The target is large ribosomal subunit protein eL22.

Target sequence: MAVKPVSTPKAAKRVFKIDCSLPLGDSIFDMDNFQQYIASRIKVNGKTANLGEDIVVEADGDFLNVTTTIAFSKRYLKYLTKKFLKKNNFRDYMRVSATGSYTYTIKYFDLEGGDEEFEGEEEEN

Starting nanobody, numbered sequentially along the chain: EVQLVESGGGVVQPGGSLRLSCVASRIPGLLRLVAWYRQTPGNQRDWLATIDIRGWTRYADSVKGRFTVSRDNAKNTVYLQMNSLRPEDTALYYCRDILRDYWGQGTLVTVSS

The two are predicted to dock like this:
């Protein structure tokens, strides 16, 4: 009796996008580094580096696209993106904002405005 | 008026070095996120290097290993040290305060024999 491999349940195909056009246009953001970080940090079945064919992370121009055929949350993508910004010392001046049903946009913020905007509505518990 | 002032440009031979300075005029507080760019006639500005308030730096591949960005917070000044200069480095060099979108007027660097 062969042991059947454990498989992740399939879900409807989704494409999540992160619009990096602003920091890329200012040439301070490394898309390859961002792509590698996201691809290496997404957990599938509790494990990193376990994307298989279920999750594809690709750059498309100024966008990072995460294509999924398994359950995957937009909020999880925001979380990983914030961690990348923190690791690269960008959290003091960059935020991740929801700008569409499956889209985030990286924006600058002005500290002299006094508001903590990096915890936008998409972070509601 | 608030502005950034670049200095240190000039004429140098290939293989030479220059150190550019970027000094803020009438800006409240320290420069937090500063980038250097250069532009040749008829072309878009090319990003070269970025430095943040903590001293973290990033470089374009075209200048990595030859250019170094640094800062002196006591003087609220950002520098671009350019070594092993080549004729293709001839350009107008700008600094920019990214968060406030302030640009300098530029300083000209000419590399020729």
């Amino acid at each position: 009796m062969a042991v059947k491999p454990v498989s992740t349940p399939k879900a409807a195909k989704r494409v999540f996008k992160i619009d990096c056009s602003l920091p890329l246009g200012d040439s301070i953001f490394d898309m390859d580094n961002f792509q590698q970080y996201i691809a290496s940090r997404i957990k599938v079945n509790g494990k990193t580096a376990n994307l298989g064919e279920d999750i594809v992370v690709e750059a498309d121009g100024d966008f990072l696209n995460v294509t999924t055929t398994i359950a995957f949350s937009k909020r999880y993508l925001k979380y990983l993106t914030k961690k990348f910004l923190k690791k690269n010392n960008f959290r003091d001046y960059m935020r991740v904002s929801a700008t569409g049903s499956y889209t985030y946009t990286i924006k600058y913020f002005d500290l002299e405005g006094g508001d903590e905007e990096f915890e936008g509505e998409e972070e509601e518990n | 008026e608030v502005q950034l002032v670049e200095s240190g440009g000039g004429v140098v031979q290939p293989g030479g070095s220059l150190r550019l300075s970027c000094v803020a005029s009438r800006i409240p507080g320290l420069l937090r996120l500063v980038a250097w760019y250069r532009q040749t006639p008829g072309n878009q500005r090319d990003w070269l290097a970025t430095i943040d308030i903590r001293g973290w730096t990033r470089y374009a591949d075209s200048v990595k290993g030859r250019f170094t960005v640094s800062r002196d917070n006591a003087k609220n000044t950002v520098y671009l040290q350019m070594n092993s200069l080549r004729p293709e480095d001839t350009a107008l060099y700008y600094c920019r305060d990214i968060l406030r979108d302030y640009w300098g007027q530029g300083t000209l660097v000419t590399v020729s024999s």

Every structure and outcome below is a computed prediction rather than a measurement.

## T50A

The binder's T50, in CDR2, rests against target I28. What does T50A do to the strength of the complex? Nothing notable is predicted, so the starting design remains the reference, the best design so far against which each mutant is judged. Alanine only grazes I28, which suggests that the threonine's contact contributes little.

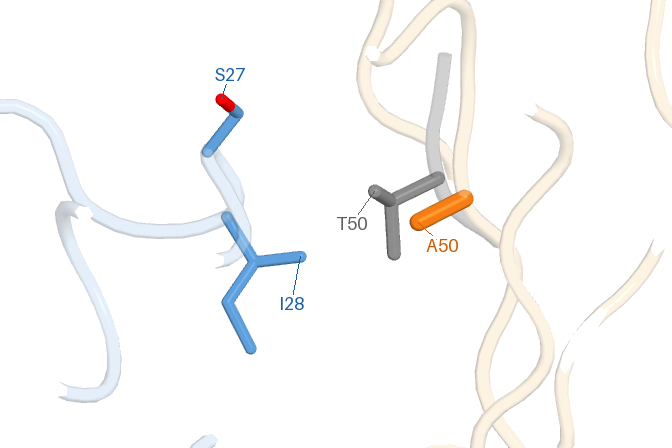
T50A beside target S27 and I28, with the old side chain gray, the new one orange and target residues blue. Dashes in these pictures mark polar contacts in a single prediction; the text counts only contacts that most of the models share.

## R54M

The binder's R54, in CDR2, hydrogen-bonds to target N89 and forms a salt bridge with D92. How does R54M affect binding? It leaves predicted binding about the same, and the reference stays. Methionine loses both polar interactions and hardly reaches D92. An exposed salt bridge competes with water, which may explain why this one is dispensable.

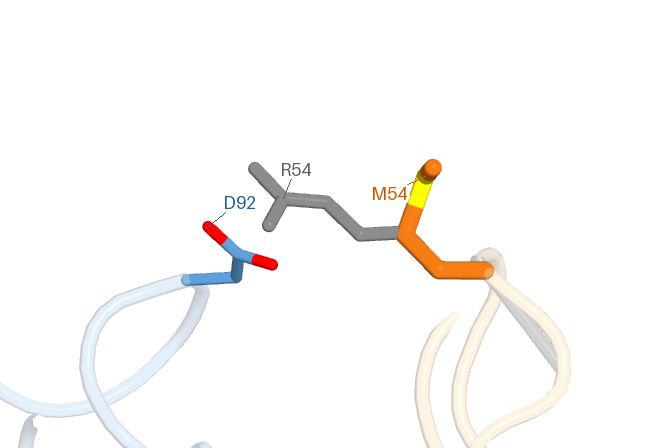
R54M near target D92, with the old binder laid onto the new pose.

## L33F+I98Y

The binder's L33 (CDR1) lies against target Y93, and its I98 (CDR3) against target Y108. Does the L33F+I98Y mutant gain or lose affinity? It loses predicted affinity and is set aside. The complex has no reliable modelled arrangement, so its contacts cannot be read. Two added rings may crowd the interface, but neither change can be blamed individually.

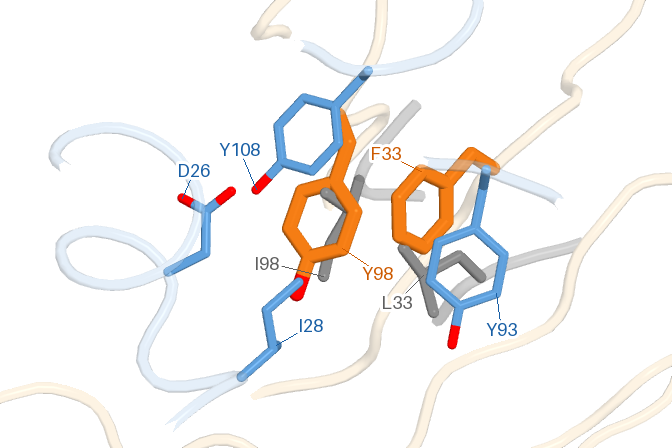
L33F+I98Y with target D26, I28, Y93 and Y108.

## L99Y

The binder's L99, in CDR3, also touches target Y93. Would L99Y improve affinity? No, predicted affinity drops, and leucine stays. The mutant cannot be placed on the target with confidence. Possibly a longer, rigid ring with a polar tip fits poorly where a compact leucine sits.

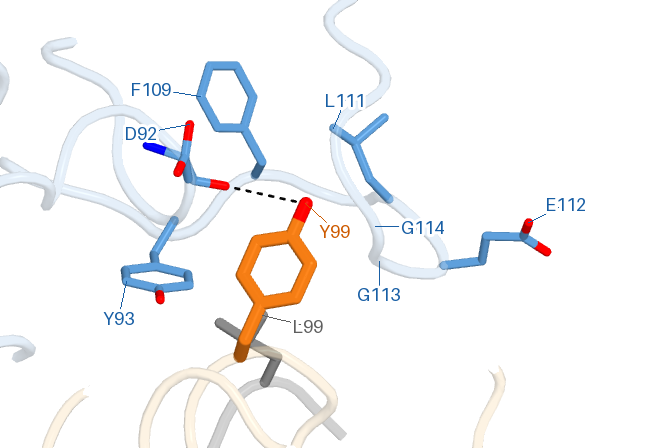
L99Y among target residues including D92, Y93, F109 and L111.

## L33Y

Is L33Y worth making, given that the binder's leucine already meets target Y93? Not for binding, as no real difference is expected, and the reference holds. Tyrosine keeps the Y93 contact and reaches target I28, while the binder's T50 loses its own contact with I28. This looks like a trade, and it shows that position 33 can accommodate a ring.

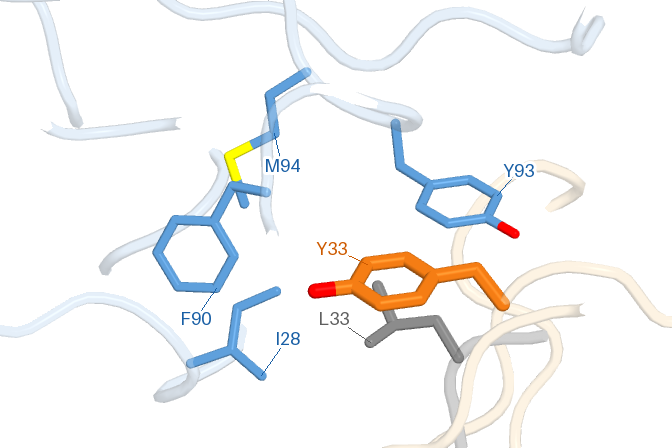
L33Y with target I28, F90, Y93 and M94.

## P28K

The binder's P28, in CDR1, just brushes target E112. What does P28K do to the strength of the complex? Its predicted strength hardly moves, so proline stays. Lysine could in principle pair with a glutamate, but it finds no lasting partner, and the binder's R58 slips off target I28. A nearby opposite charge does not guarantee a salt bridge.

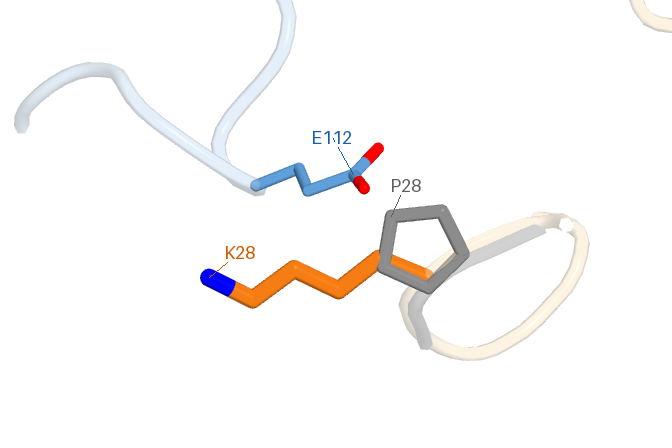
P28K near target E112, with the old binder laid onto the new pose.

## L33P

How is binding affected when L33P puts proline in place of the binder leucine touching target Y93? Predicted binding is essentially unchanged, and the change is not kept. Proline still meets Y93, so a small nonpolar surface seems sufficient.

Elsewhere, the binder's R32 gains a salt bridge to target E112 and its R54 settles against target D92. However, its D52 approaches the like-charged D92, and its R58 leaves target I28. These shifts may offset one another.

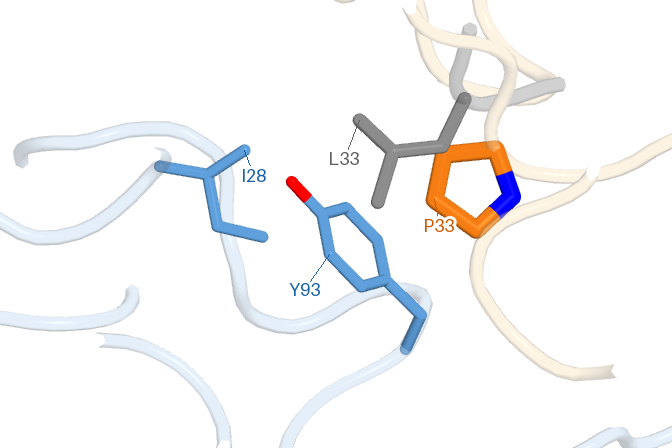
L33P with target I28 and Y93.

## R58L

The binder's R58, in CDR2, lies against target I28 and D30. Does the R58L mutant gain or lose affinity? Neither, by prediction, and the reference stands. Leucine keeps I28 but loses D30, while the binder's D52 gains a hydrogen bond to target Y93. The arginine's charge appears unnecessary in this design.

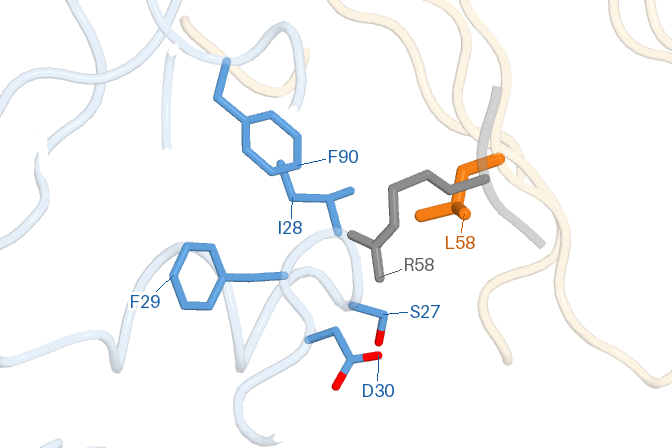
R58L with target S27, I28, F29, D30 and F90.

## R58I

Would R58I, replacing that same binder arginine against target I28 and D30, improve affinity? No, predicted affinity is steady, and arginine remains. Isoleucine makes no consistent contact with the target. Since losing both contacts costs so little, they probably do little to hold the complex together.

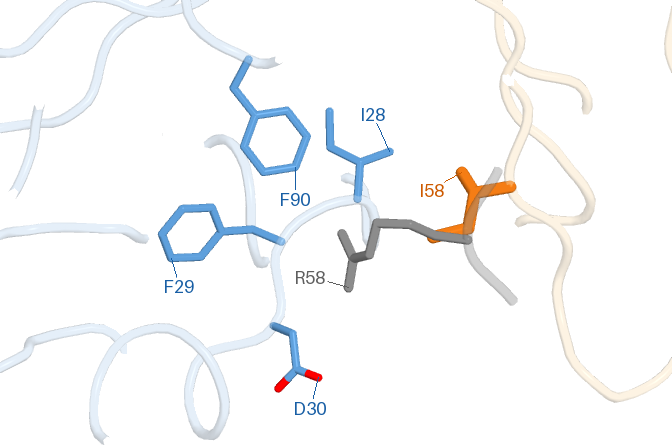
R58I with target I28, F29, D30 and F90.

## W56H

The binder's W56, in CDR2, has no stable contact with the target. Is W56H worth making? Probably, yes. A gain in binding is predicted, and this mutant becomes the reference.

Histidine sits against target N89, where a smaller, more polar ring may suit the amide side chain. The binder's R32 also gains a salt bridge to target D110, and its R54 packs against target D92. Meanwhile its D52 nears D92 and its R58 leaves target I28. The benefit may therefore come partly from a wider resettling of the interface.

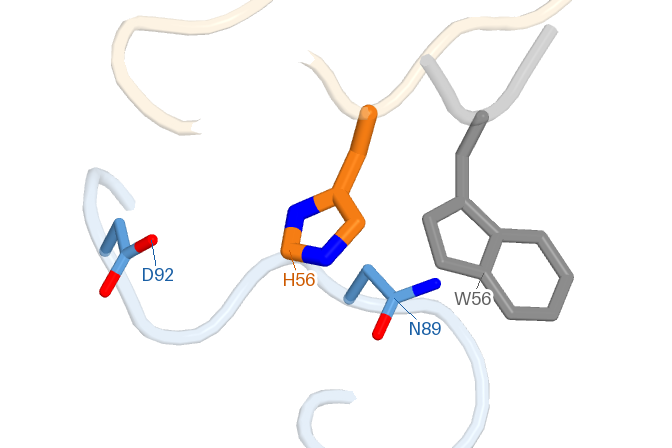
W56H with target N89 and D92.

## R96K

The binder's R96, in CDR3, forms a salt bridge with target D26. What does R96K do to the strength of the complex? It strengthens the modelled complex and joins W56H in the reference. Lysine keeps the bridge, while the binder's R100 loses one with target D110. The contacts do not explain the gain, though the smaller charged group may fit D26 more easily.

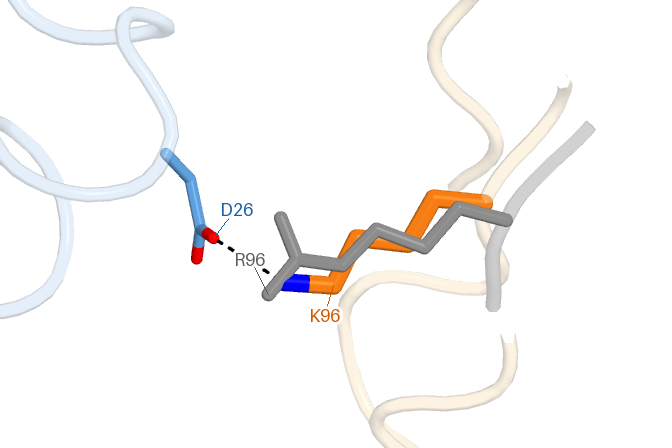
R96K with target D26.

## L33D

What happens to binding when L33D replaces the binder's leucine against target Y93 with aspartate? Predicted binding is severely impaired, and the change is dropped. No trustworthy pose emerges. Leucine, tyrosine and proline all offer Y93 a nonpolar surface, whereas aspartate would probably have to shed water with no positive partner to compensate.

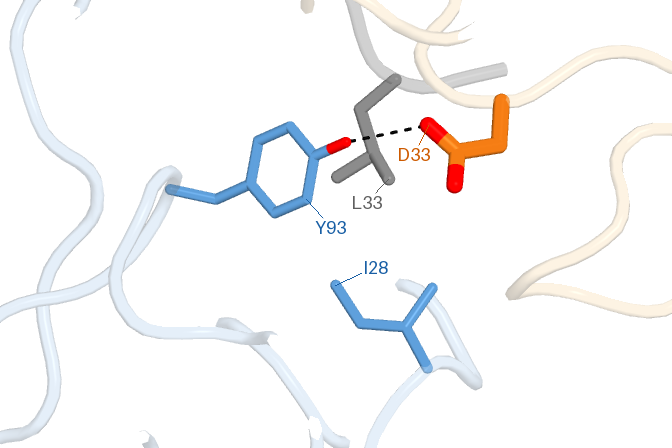
L33D with target I28 and Y93.

## R54Y

In the current reference, the binder's R54 packs against target D92 and forms a salt bridge with it. Does the R54Y mutant gain or lose affinity? It gains predicted affinity and becomes the new reference.

Tyrosine hydrogen-bonds to D92. The binder's R32 now leans on target Y93, its D52 hydrogen-bonds to Y93, and its R100 recovers the bridge to target D110. Methionine was tolerated here in the starting design, so charge seems optional. A rigid ring with a hydroxyl may engage D92 while helping its neighbours settle.

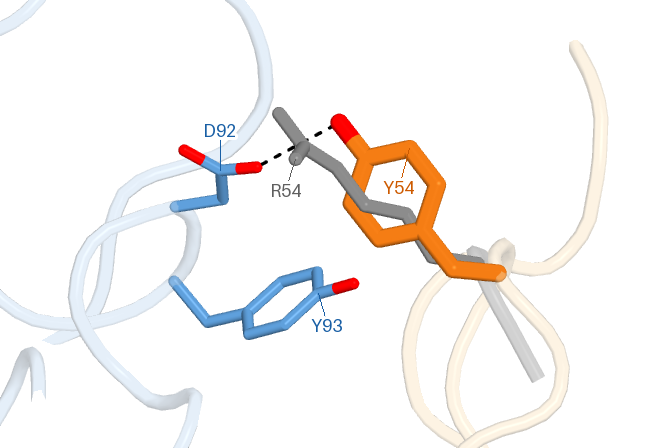
R54Y with target D92 and Y93.

## R58K+R100K

The binder's R58 now rests on target F90, and its R100, in CDR3, pairs with target D110. Would R58K+R100K improve affinity? Yes, predicted affinity improves, and both changes enter the reference.

K58 keeps the F90 contact and adds a hydrogen bond to the backbone of target N88, while K100 preserves the D110 bridge. The new bond is a plausible contributor, but neither change is tested alone, so the credit belongs to the pair.

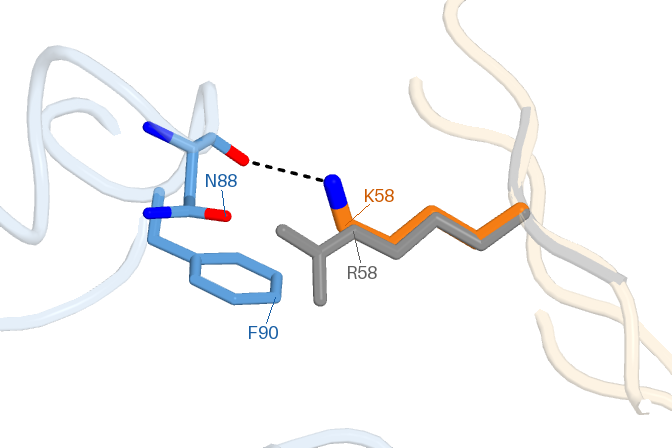
R58K with target N88 and F90, with the old binder laid onto the new pose.

## L33M+I98F

The binder's L33 still touches target Y93, and its I98 now nestles among target D26, I28 and Y108. Is L33M+I98F worth making? Probably not, as binding is predicted to fall sharply, and the reference is retained.

The mutant has no dependable pose. Both mutants with a ring at position 98 fare worse, while position 33 accepts several shapes, so crowding at 98 is a reasonable suspicion. Each also alters position 33, however, which leaves the cause unresolved.

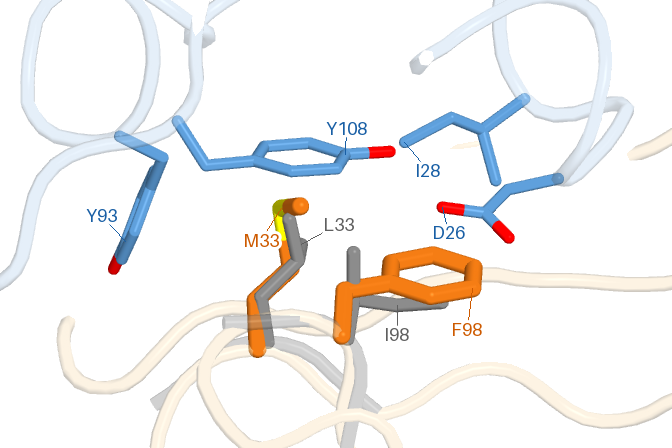
L33M+I98F with target D26, I28, Y93 and Y108.

## G29F

The binder's G29, in CDR1, makes no persistent contact with the target. What does G29F do to the strength of the complex? It greatly weakens the modelled complex, so glycine stays. With no credible pose, contacts offer no explanation. Glycine permits backbone angles that other residues resist, and the loop may need that freedom or lack room for a ring.

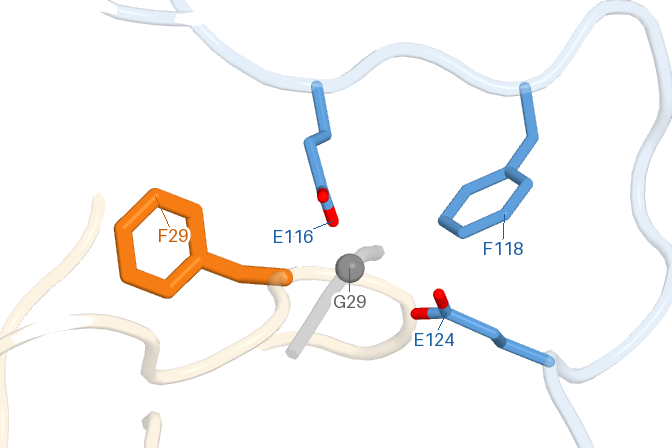
G29F with target E116, F118 and E124, with the mutant laid onto the earlier design's pose.

## What the target favors

The best design carries R54Y+W56H+R58K+R96K+R100K. It is predicted to bind far better than the starting nanobody, with a confidently modelled interface.

Final sequence: EVQLVESGGGVVQPGGSLRLSCVASRIPGLLRLVAWYRQTPGNQRDWLATIDIYGHTKYADSVKGRFTVSRDNAKNTVYLQMNSLRPEDTALYYCKDILKDYWGQGTLVTVSS

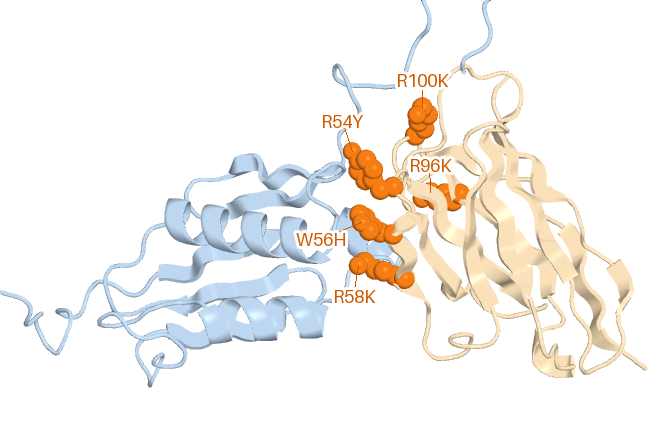
The whole final complex, with the target pale blue, the binder pale orange and side chains that differ from the start as orange spheres.

The predictions favor a largely nonpolar core. Binder L33 and L99 meet target Y93, L99 also reaches Y108, and binder I98 touches target D26, I28 and Y108. In the binder's framework, W47 rests on target S27, and Y37 hydrogen-bonds to the backbone of target D26.

Around this core, they favor positive side chains facing target aspartates: binder K96 for D26, and binder K100 and R32 for D110. In CDR2, they favor polar groups with defined partners. Binder D52 hydrogen-bonds to target Y93, Y54 to target D92 and K58 to the backbone of target N88, while the small H56 ring sits against target N89.

The predictions argue against aspartate at binder position 33, tyrosine at 99 and phenylalanine in place of G29. Rings at 98 also look risky, although that evidence comes only from paired changes.